# Shaping a minibinder against the FAD assembly factor SdhE

The target is the FAD assembly factor SdhE from Marinicella.

Target sequence: METANHDRIGYFRWRCRRGMKELDFVLNGFLDQCWNGLNTEDKKLLDELLEEQDMQLWYWMSGQQQPQDPDINALVKQICAAGYHQK

Starting minibinder: SRRREIKRLLEELVELLEEIAREGEGDPRDIEFLIDMAEEFVRKVERGEYKKRILFEGLDEVEKFASEQDEEHREKLLSIVRKLREVIRQ

The predicted pose of the binder on its target:
Amino acid sequence: METANHDRIGYFRWRCRRGMKELDFVLNGFLDQCWNGLNTEDKKLLDELLEEQDMQLWYWMSGQQQPQDPDINALVKQICAAGYHQK
Amino acid sequence: SRRREIKRLLEELVELLEEIAREGEGDPRDIEFLIDMAEEFVRKVERGEYKKRILFEGLDEVEKFASEQDEEHREKLLSIVRKLREVIRQ
């Protein structure tokens, strides 16, 4: 039997540790504010996003480029809205 | 199979990390992400959705944690890590 209630935020916190100060700031801020609102599909999409190289994530998070995938693009905008306005 | 062996070793890692957490007096947050990470790897391996690079990065984290443990736990952790690297690399 699987322990279905185990919270996997620790996995995502580890995945969000990129070693770039601004990228780490925005990704951790997003988790702090939005984690409890993410459903299973959101978490799968986040896992896919975090497979990208740090420079690609930076270009997206800084607004220099936009992802072509509309689901990824919406997630990036959600991350930026939450992560850059954390308190 | 290789996948089955990786899963077995990851499950062994989870059990050891949970044992260390129960026995430790330290801040459980130091180990929390490792347990979360290892359990997620078990699920990904079960579904055939793992990536070798991410697994190796996770094993590097386990090694860093192991270096901070007493000799008994360190050797057990490093033994599991070594076996995982061997099987994954094949």

All structures and binding outcomes described here are computed predictions, and none has been measured.

## Round 1: Arg82 to Ser

Swapping the binder's Arg82 to Ser is predicted to weaken binding. This arginine sits in helix 4 and has no lasting contact with the target, yet the serine variant cannot be placed on SdhE with confidence. The contacts offer no explanation, and the starting design remains the baseline, the best design so far.

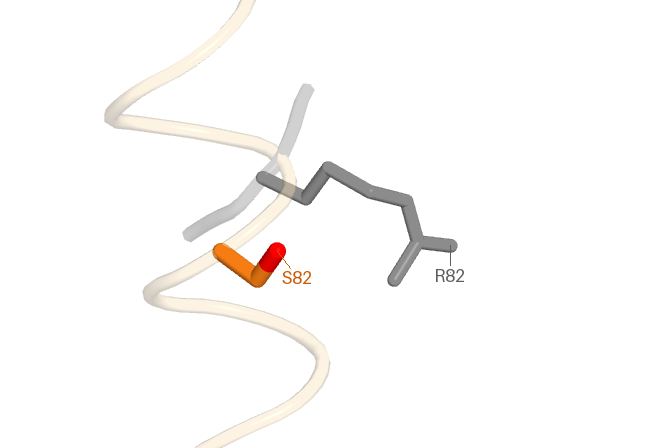
Arg82 to Ser, with no target residue near enough to draw; close-ups show the old side chain in gray, the new one in orange and target residues in blue. The close-ups each come from a single predicted structure, whose polar contacts are dashed; the text goes by what most predictions agree on, which may be fewer bonds.

## Round 2: Leu16 to Val

The calculation disfavors changing the binder's Leu16 to Val. Leu16, in helix 1, does not steadily touch the target, and the variant's position is uncertain. Valine is smaller and less suited to helices, so an indirect effect through the binder's fold is possible.

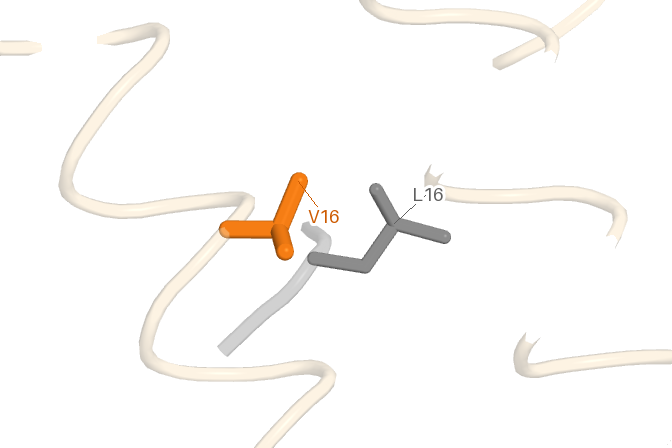
Leu16 to Val, with no target residue close enough to show.

## Round 3: Phe41 to Ala

With the binder's Phe41 changed to Ala, predicted binding is much weaker. In the baseline, this helix 2 ring rests against the target's Trp14. Alanine leaves only a methyl group, and no reliable complex emerges, probably because the tryptophan loses a broad nonpolar partner.

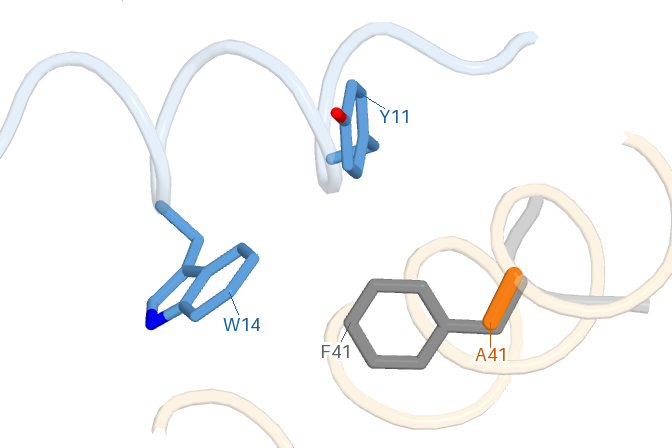
Phe41 to Ala, overlaid on the earlier design's pose, with target Tyr11 and Trp14.

## Round 4: Asp30 to Glu

Changing the binder's Asp30 to Glu is expected to hurt considerably. The swap keeps the negative charge and adds a methylene group at a helix 2 position with no persistent target contact. The variant finds no dependable placement, for reasons the contacts do not reveal.

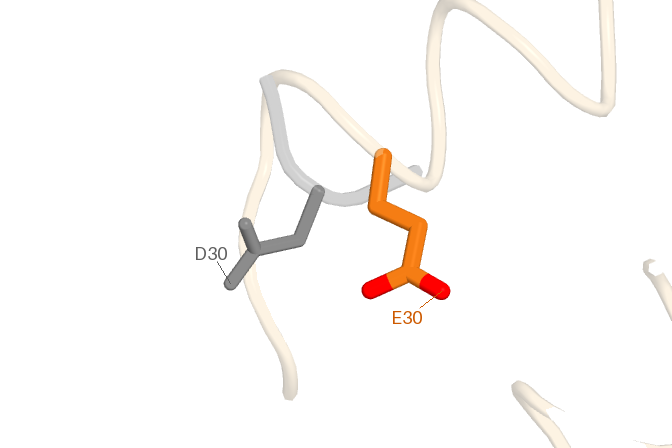
Asp30 to Glu, overlaid on the earlier design's pose, with no target residue in drawing range.

## Round 5: Phe41 to Met and Ile54 to Leu

Together, the binder swaps Phe41 to Met and Ile54 to Leu are predicted to weaken binding. Both original side chains lie against the target's Trp14, from helices 2 and 3 respectively. The replacements stay hydrophobic, but the binding arrangement becomes uncertain. Shape may matter here, although this round cannot apportion the loss between the swaps.

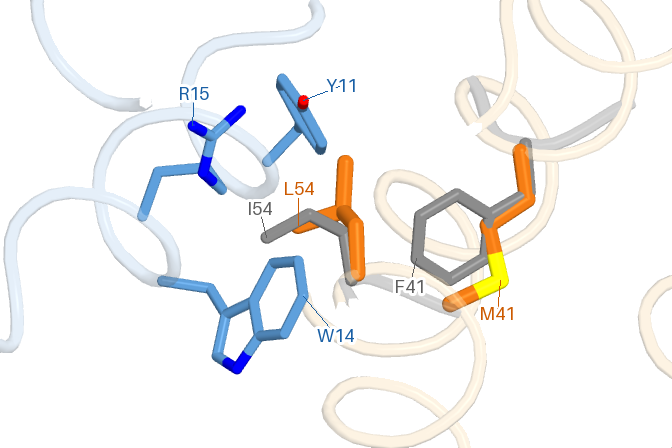
Phe41 to Met and Ile54 to Leu, overlaid on the earlier design's pose, with target Tyr11, Trp14 and Arg15.

## Round 6: Arg53 to Asn

The binder swap Arg53 to Asn is strongly disfavored by the calculation. Arg53, in helix 3, only grazes the target's Glu51, and the asparagine variant has no well-defined place on the target. Losing a positive charge near that acid may contribute, but so light a contact hardly accounts for so large an effect.

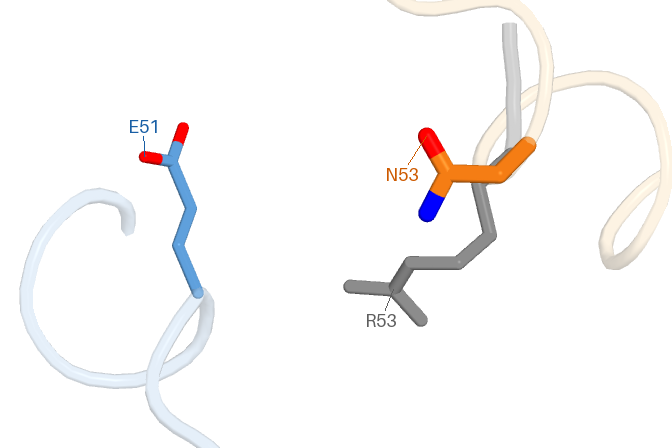
Arg53 to Asn, overlaid on the earlier design's pose, with target Glu51.

## Round 7: Arg43 to Val

Predicted binding is weaker when the binder's Arg43 becomes Val. In helix 2, Arg43 brings a positive charge close to the target's Arg8. Valine removes that repulsion, yet the complex is not confidently modelled. It may be a poor substitute because it offers Arg8 no polar partner and fits helices less well.

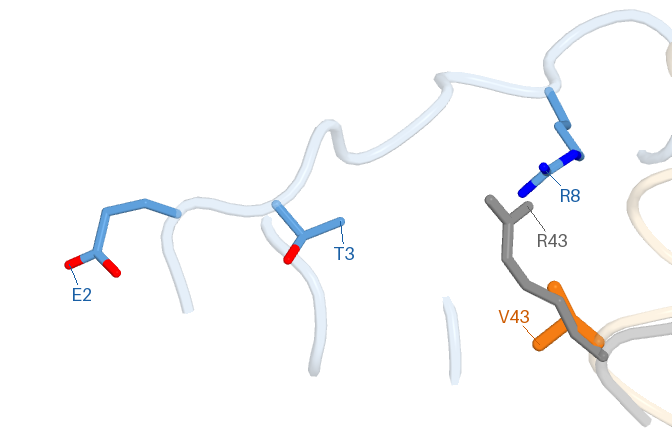
Arg43 to Val, with target Glu2, Thr3 and Arg8.

## Round 8: Glu57 to Leu and Glu61 to Asp

Combining the binder swaps Glu57 to Leu and Glu61 to Asp is expected to hurt badly. Both helix 3 glutamates lean on the target's Trp14, and Glu61 also forms a salt bridge with target Arg17. Leucine removes a charge, while aspartate shortens the reach of another. The variant yields no trustworthy pose, and neither swap can be singled out.

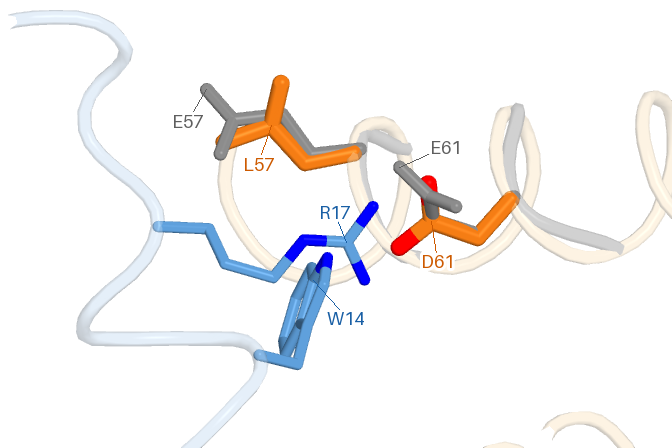
Glu57 to Leu and Glu61 to Asp, overlaid on the earlier design's pose, with target Trp14 and Arg17.

## Round 9: Glu61 to Leu

Replacing the binder's Glu61 with Leu is predicted to weaken binding sharply. Leucine could in principle cover the target's Trp14, but it can neither pair with target Arg17 nor form side-chain hydrogen bonds. Its complex is unresolved, suggesting that a bulky, wholly nonpolar group suits this spot poorly.

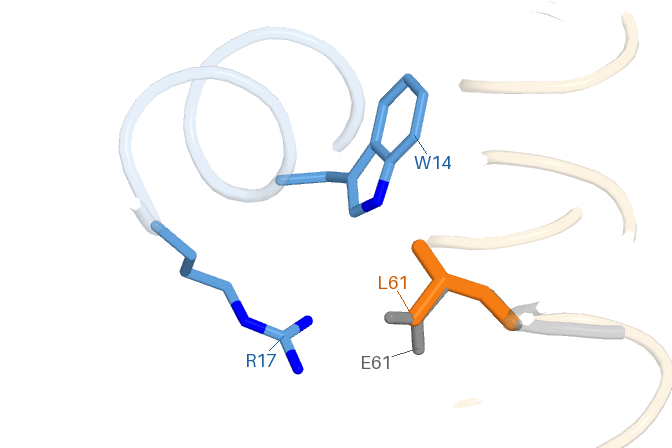
Glu61 to Leu, overlaid on the earlier design's pose, with target Trp14 and Arg17.

## Round 10: Phe41 to Met

On its own, the binder swap Phe41 to Met is disfavored by the calculation. The ring against the target's Trp14 gives way to a flexible chain, and the placement is again doubtful. The penalty is milder than with alanine, consistent with methionine replacing some of the nonpolar bulk but not the flat aromatic face.

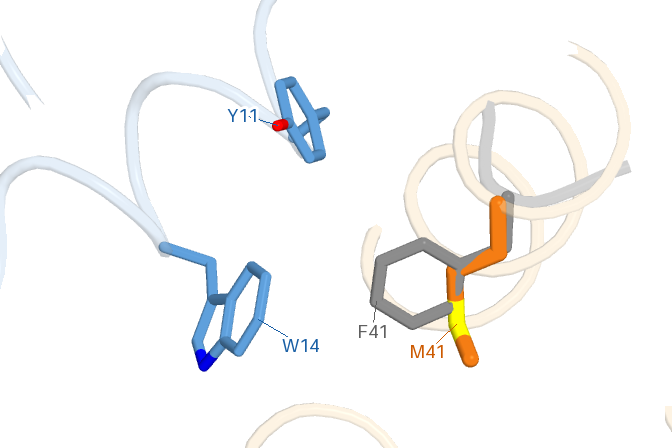
Phe41 to Met, overlaid on the earlier design's pose, with target Tyr11 and Trp14.

## Round 11: Glu61 to Ser

Changing the binder's Glu61 to Ser is predicted to strengthen binding. Serine gives up the salt bridge to the target's Arg17, but stays against target Trp14 and now hydrogen bonds to it. The binder's Asp30 takes over the pairing with Arg17, while its Phe33 shifts from Trp14 onto target Arg13 and Arg17.

A small hydroxyl-bearing side chain apparently satisfies the tryptophan while leaving room for this rearrangement, a combination leucine cannot offer. The Ser61 design becomes the baseline.

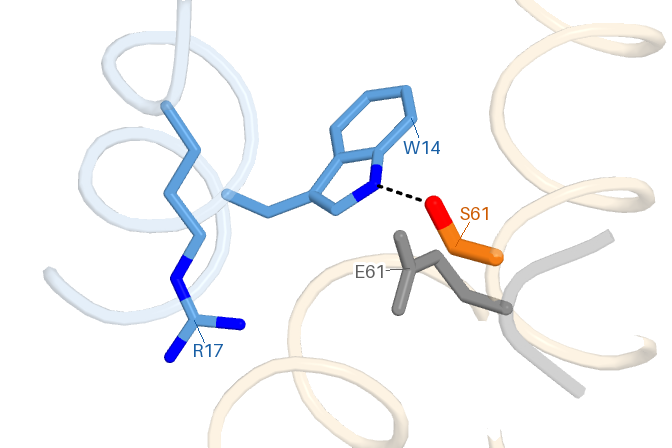
Glu61 to Ser, with target Trp14 and Arg17.

## Round 12: Met37 to Glu

Predicted binding is far weaker with the binder's Met37 swapped to Glu. From helix 2, the methionine lies against the target's Trp14, whereas the glutamate variant cannot be positioned reliably. Pressing a carboxylate onto this aromatic surface would probably strip it of water without supplying a compensating charge.

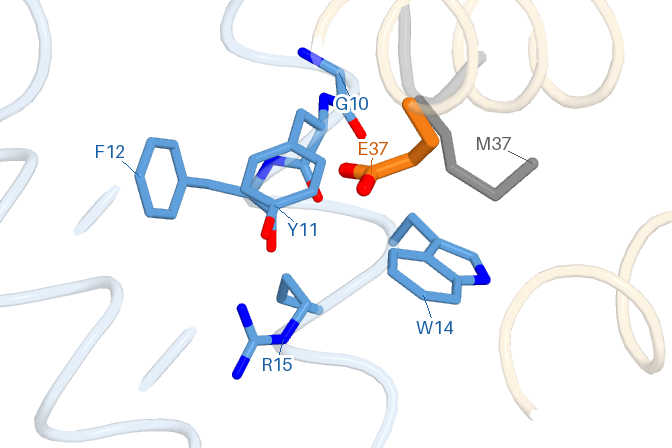
Met37 to Glu, overlaid on the earlier design's pose, with target Gly10, Tyr11, Phe12, Trp14 and Arg15.

## Round 13: Asp36 to Glu

Lengthening the binder's Asp36 to Glu is expected to hurt. Asp36, in helix 2, nestles against the target's Arg8 and Gly10, forming a salt bridge with the former and a hydrogen bond to the latter's backbone. Glutamate keeps the Gly10 contacts but loses those with Arg8. The shorter acid seems to fit this close approach better.

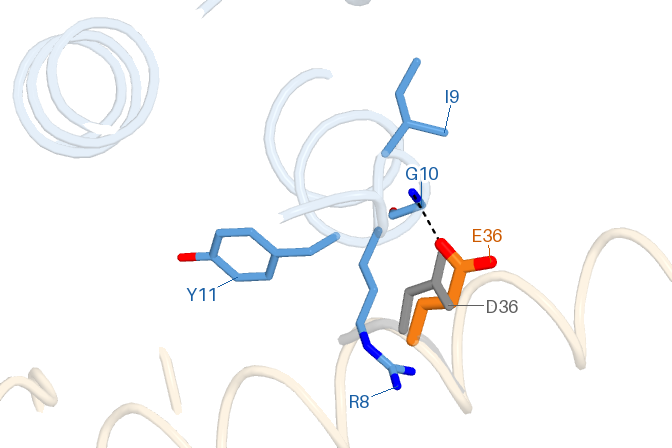
Asp36 to Glu, with target Arg8, Ile9, Gly10 and Tyr11.

## Round 14: Arg43 to Asp

The calculation favors swapping the binder's Arg43 to Asp. In the current baseline Arg43 has no stable target contact, whereas aspartate forms a salt bridge with the target's Arg8. The binder's Glu40 also gains a bridge to Arg8, while its Asp36 loses that pairing and settles against target Tyr11.

Given the result with valine, the benefit likely comes from supplying an opposite charge, beyond merely removing a like one. Asp43 joins Ser61 in the baseline.

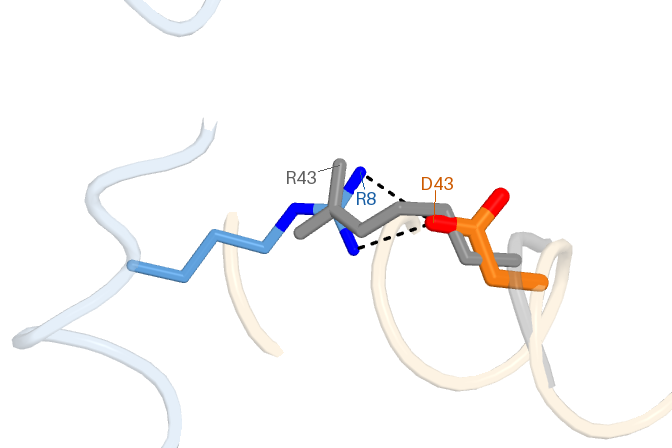
Arg43 to Asp, with target Arg8.

## Round 15: Met37 to Val

The binder swap Met37 to Val is predicted to weaken binding. Both side chains touch the target's Tyr11 and Trp14, but with valine the binder's Asp30 loses its bridge to target Arg17, and its Asp36 leaves Tyr11. The shorter, branched residue may fill the space less well and unsettle helix 2.

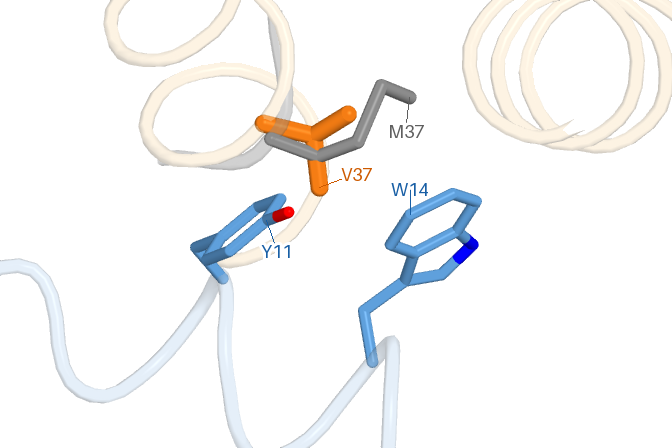
Met37 to Val, with target Tyr11 and Trp14.

## Round 16: Leu16 to Val and Asp30 to Glu

With the binder swaps Leu16 to Val and Asp30 to Glu together, predicted binding is stronger. Position 16 stays out of steady contact, and Glu30 preserves the salt bridge to the target's Arg17. The binder's Phe41 loses contact with target Trp14, and its Lys44 with target Tyr11, so the contacts do not explain the gain.

Each swap alone is disfavored in the starting design, where position 30 has no steady partner. Glutamate's reach may be useful now that it pairs with Arg17, but neither swap can be credited separately. Both enter the baseline.

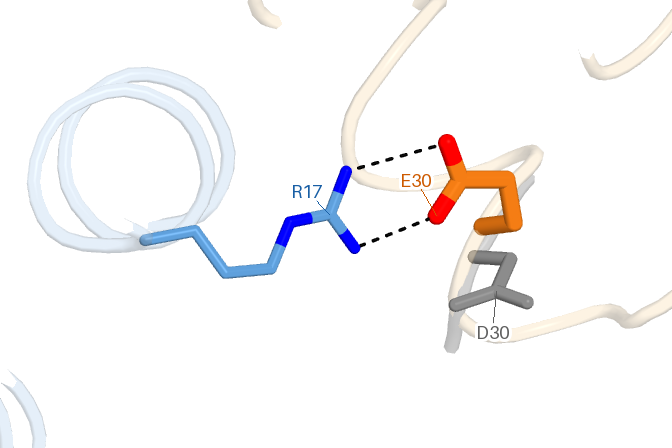
Asp30 to Glu, with target Arg17.

## Round 17: Met37 to Val

On this baseline, changing the binder's Met37 to Val is expected to hurt greatly. Valine still meets the target's Tyr11 and Trp14, so the list of partners does not explain the drop. Methionine's long, pliable chain may simply mould to these rings more closely.

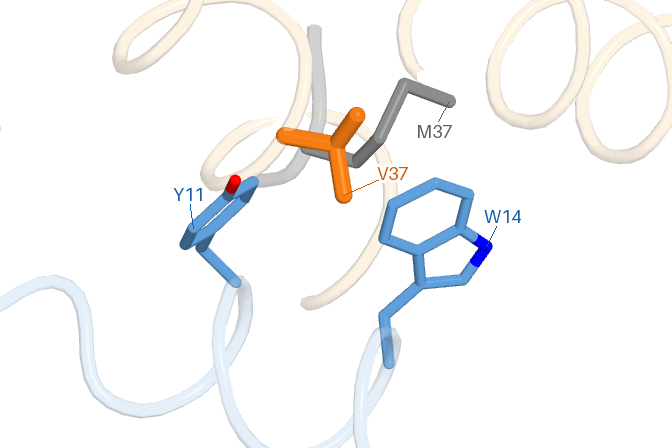
Met37 to Val, with target Tyr11 and Trp14.

## Round 18: Leu84 to Ile

Swapping the binder's Leu84 to Ile leaves predicted binding essentially unchanged. Neither isomer makes a sustained target contact from helix 4. The binder's Phe41 returns to the target's Trp14 without evident benefit, and the baseline keeps Leu84.

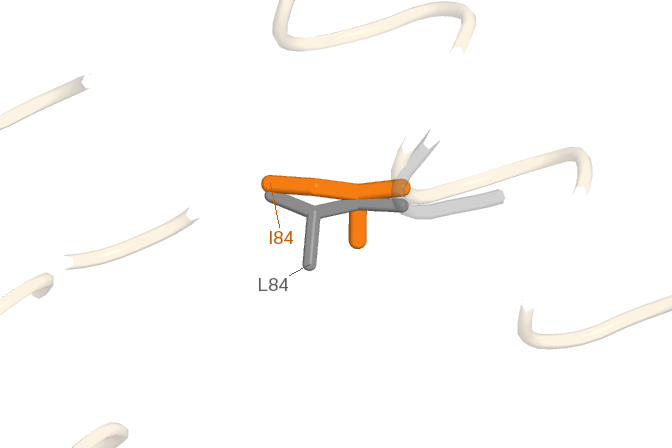
Leu84 to Ile, with no target residue near enough to appear.

## Round 19: Met37 to Val and Val42 to Ala

The binder swaps Met37 to Val and Val42 to Ala are together strongly disfavored by the calculation. Val37 still touches the target's Tyr11 and Trp14, and position 42, also in helix 2, has no steady target contact before or after. The binder's loop residue Lys51 loses its salt bridge to target Glu51. Val37 alone already carries a large predicted penalty, and Ala42 does not rescue it.

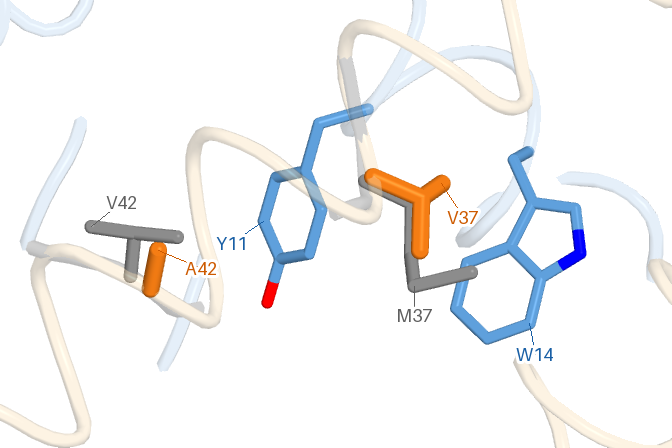
Met37 to Val and Val42 to Ala, with target Tyr11 and Trp14.

## The resulting design

The best design is the baseline from round 16, carrying Leu16 to Val, Asp30 to Glu, Arg43 to Asp and Glu61 to Ser. Its interface is confidently modelled, and its predicted binding is much stronger than that of the starting design.

Final minibinder: SRRREIKRLLEELVEVLEEIAREGEGDPREIEFLIDMAEEFVDKVERGEYKKRILFEGLDSVEKFASEQDEEHREKLLSIVRKLREVIRQ

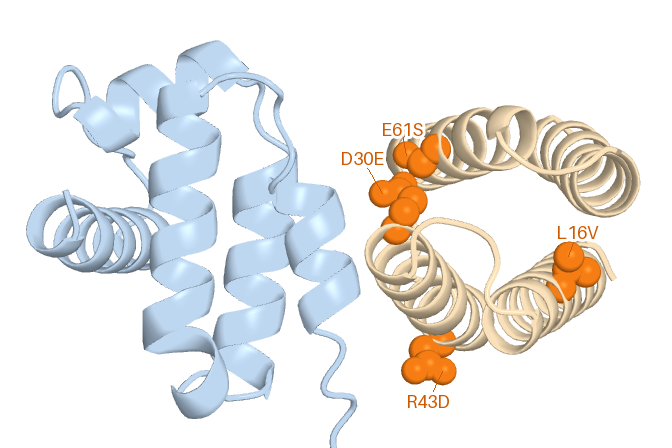
The final complex, with the target in pale blue, the binder in pale orange and the side chains that differ from the start as orange spheres.

## What SdhE wants from a binder

The predictions favor close packing around the target's Tyr11 and Trp14. The binder's Met37 covers both rings, Ile54 and Glu57 flank Trp14, and a small polar Ser61 hydrogen bonds to it. Phe33 spreads over target Gly10, Arg13 and Arg17. Phenylalanine is preferred at binder position 41 in the starting design, although its Trp14 contact is absent from the final model.

Around this patch, the predictions favor complementary charges. The binder's Glu39, Glu40 and Asp43 pair with target Arg8, and its Glu30 with target Arg17, while a short Asp36 reaches the backbone of target Gly10. The binder's Lys44 and Lys51 meet target Asp47 and Glu51 respectively, and its Arg53 hydrogen bonds to that glutamate's backbone.

On the binder, the calculations argue against valine or glutamate at 37, leucine at 61, a longer acid at 36, arginine or valine at 43, and asparagine at 53. Swaps away from the interface are not automatically harmless, and their predicted effect can depend on the rest of the design.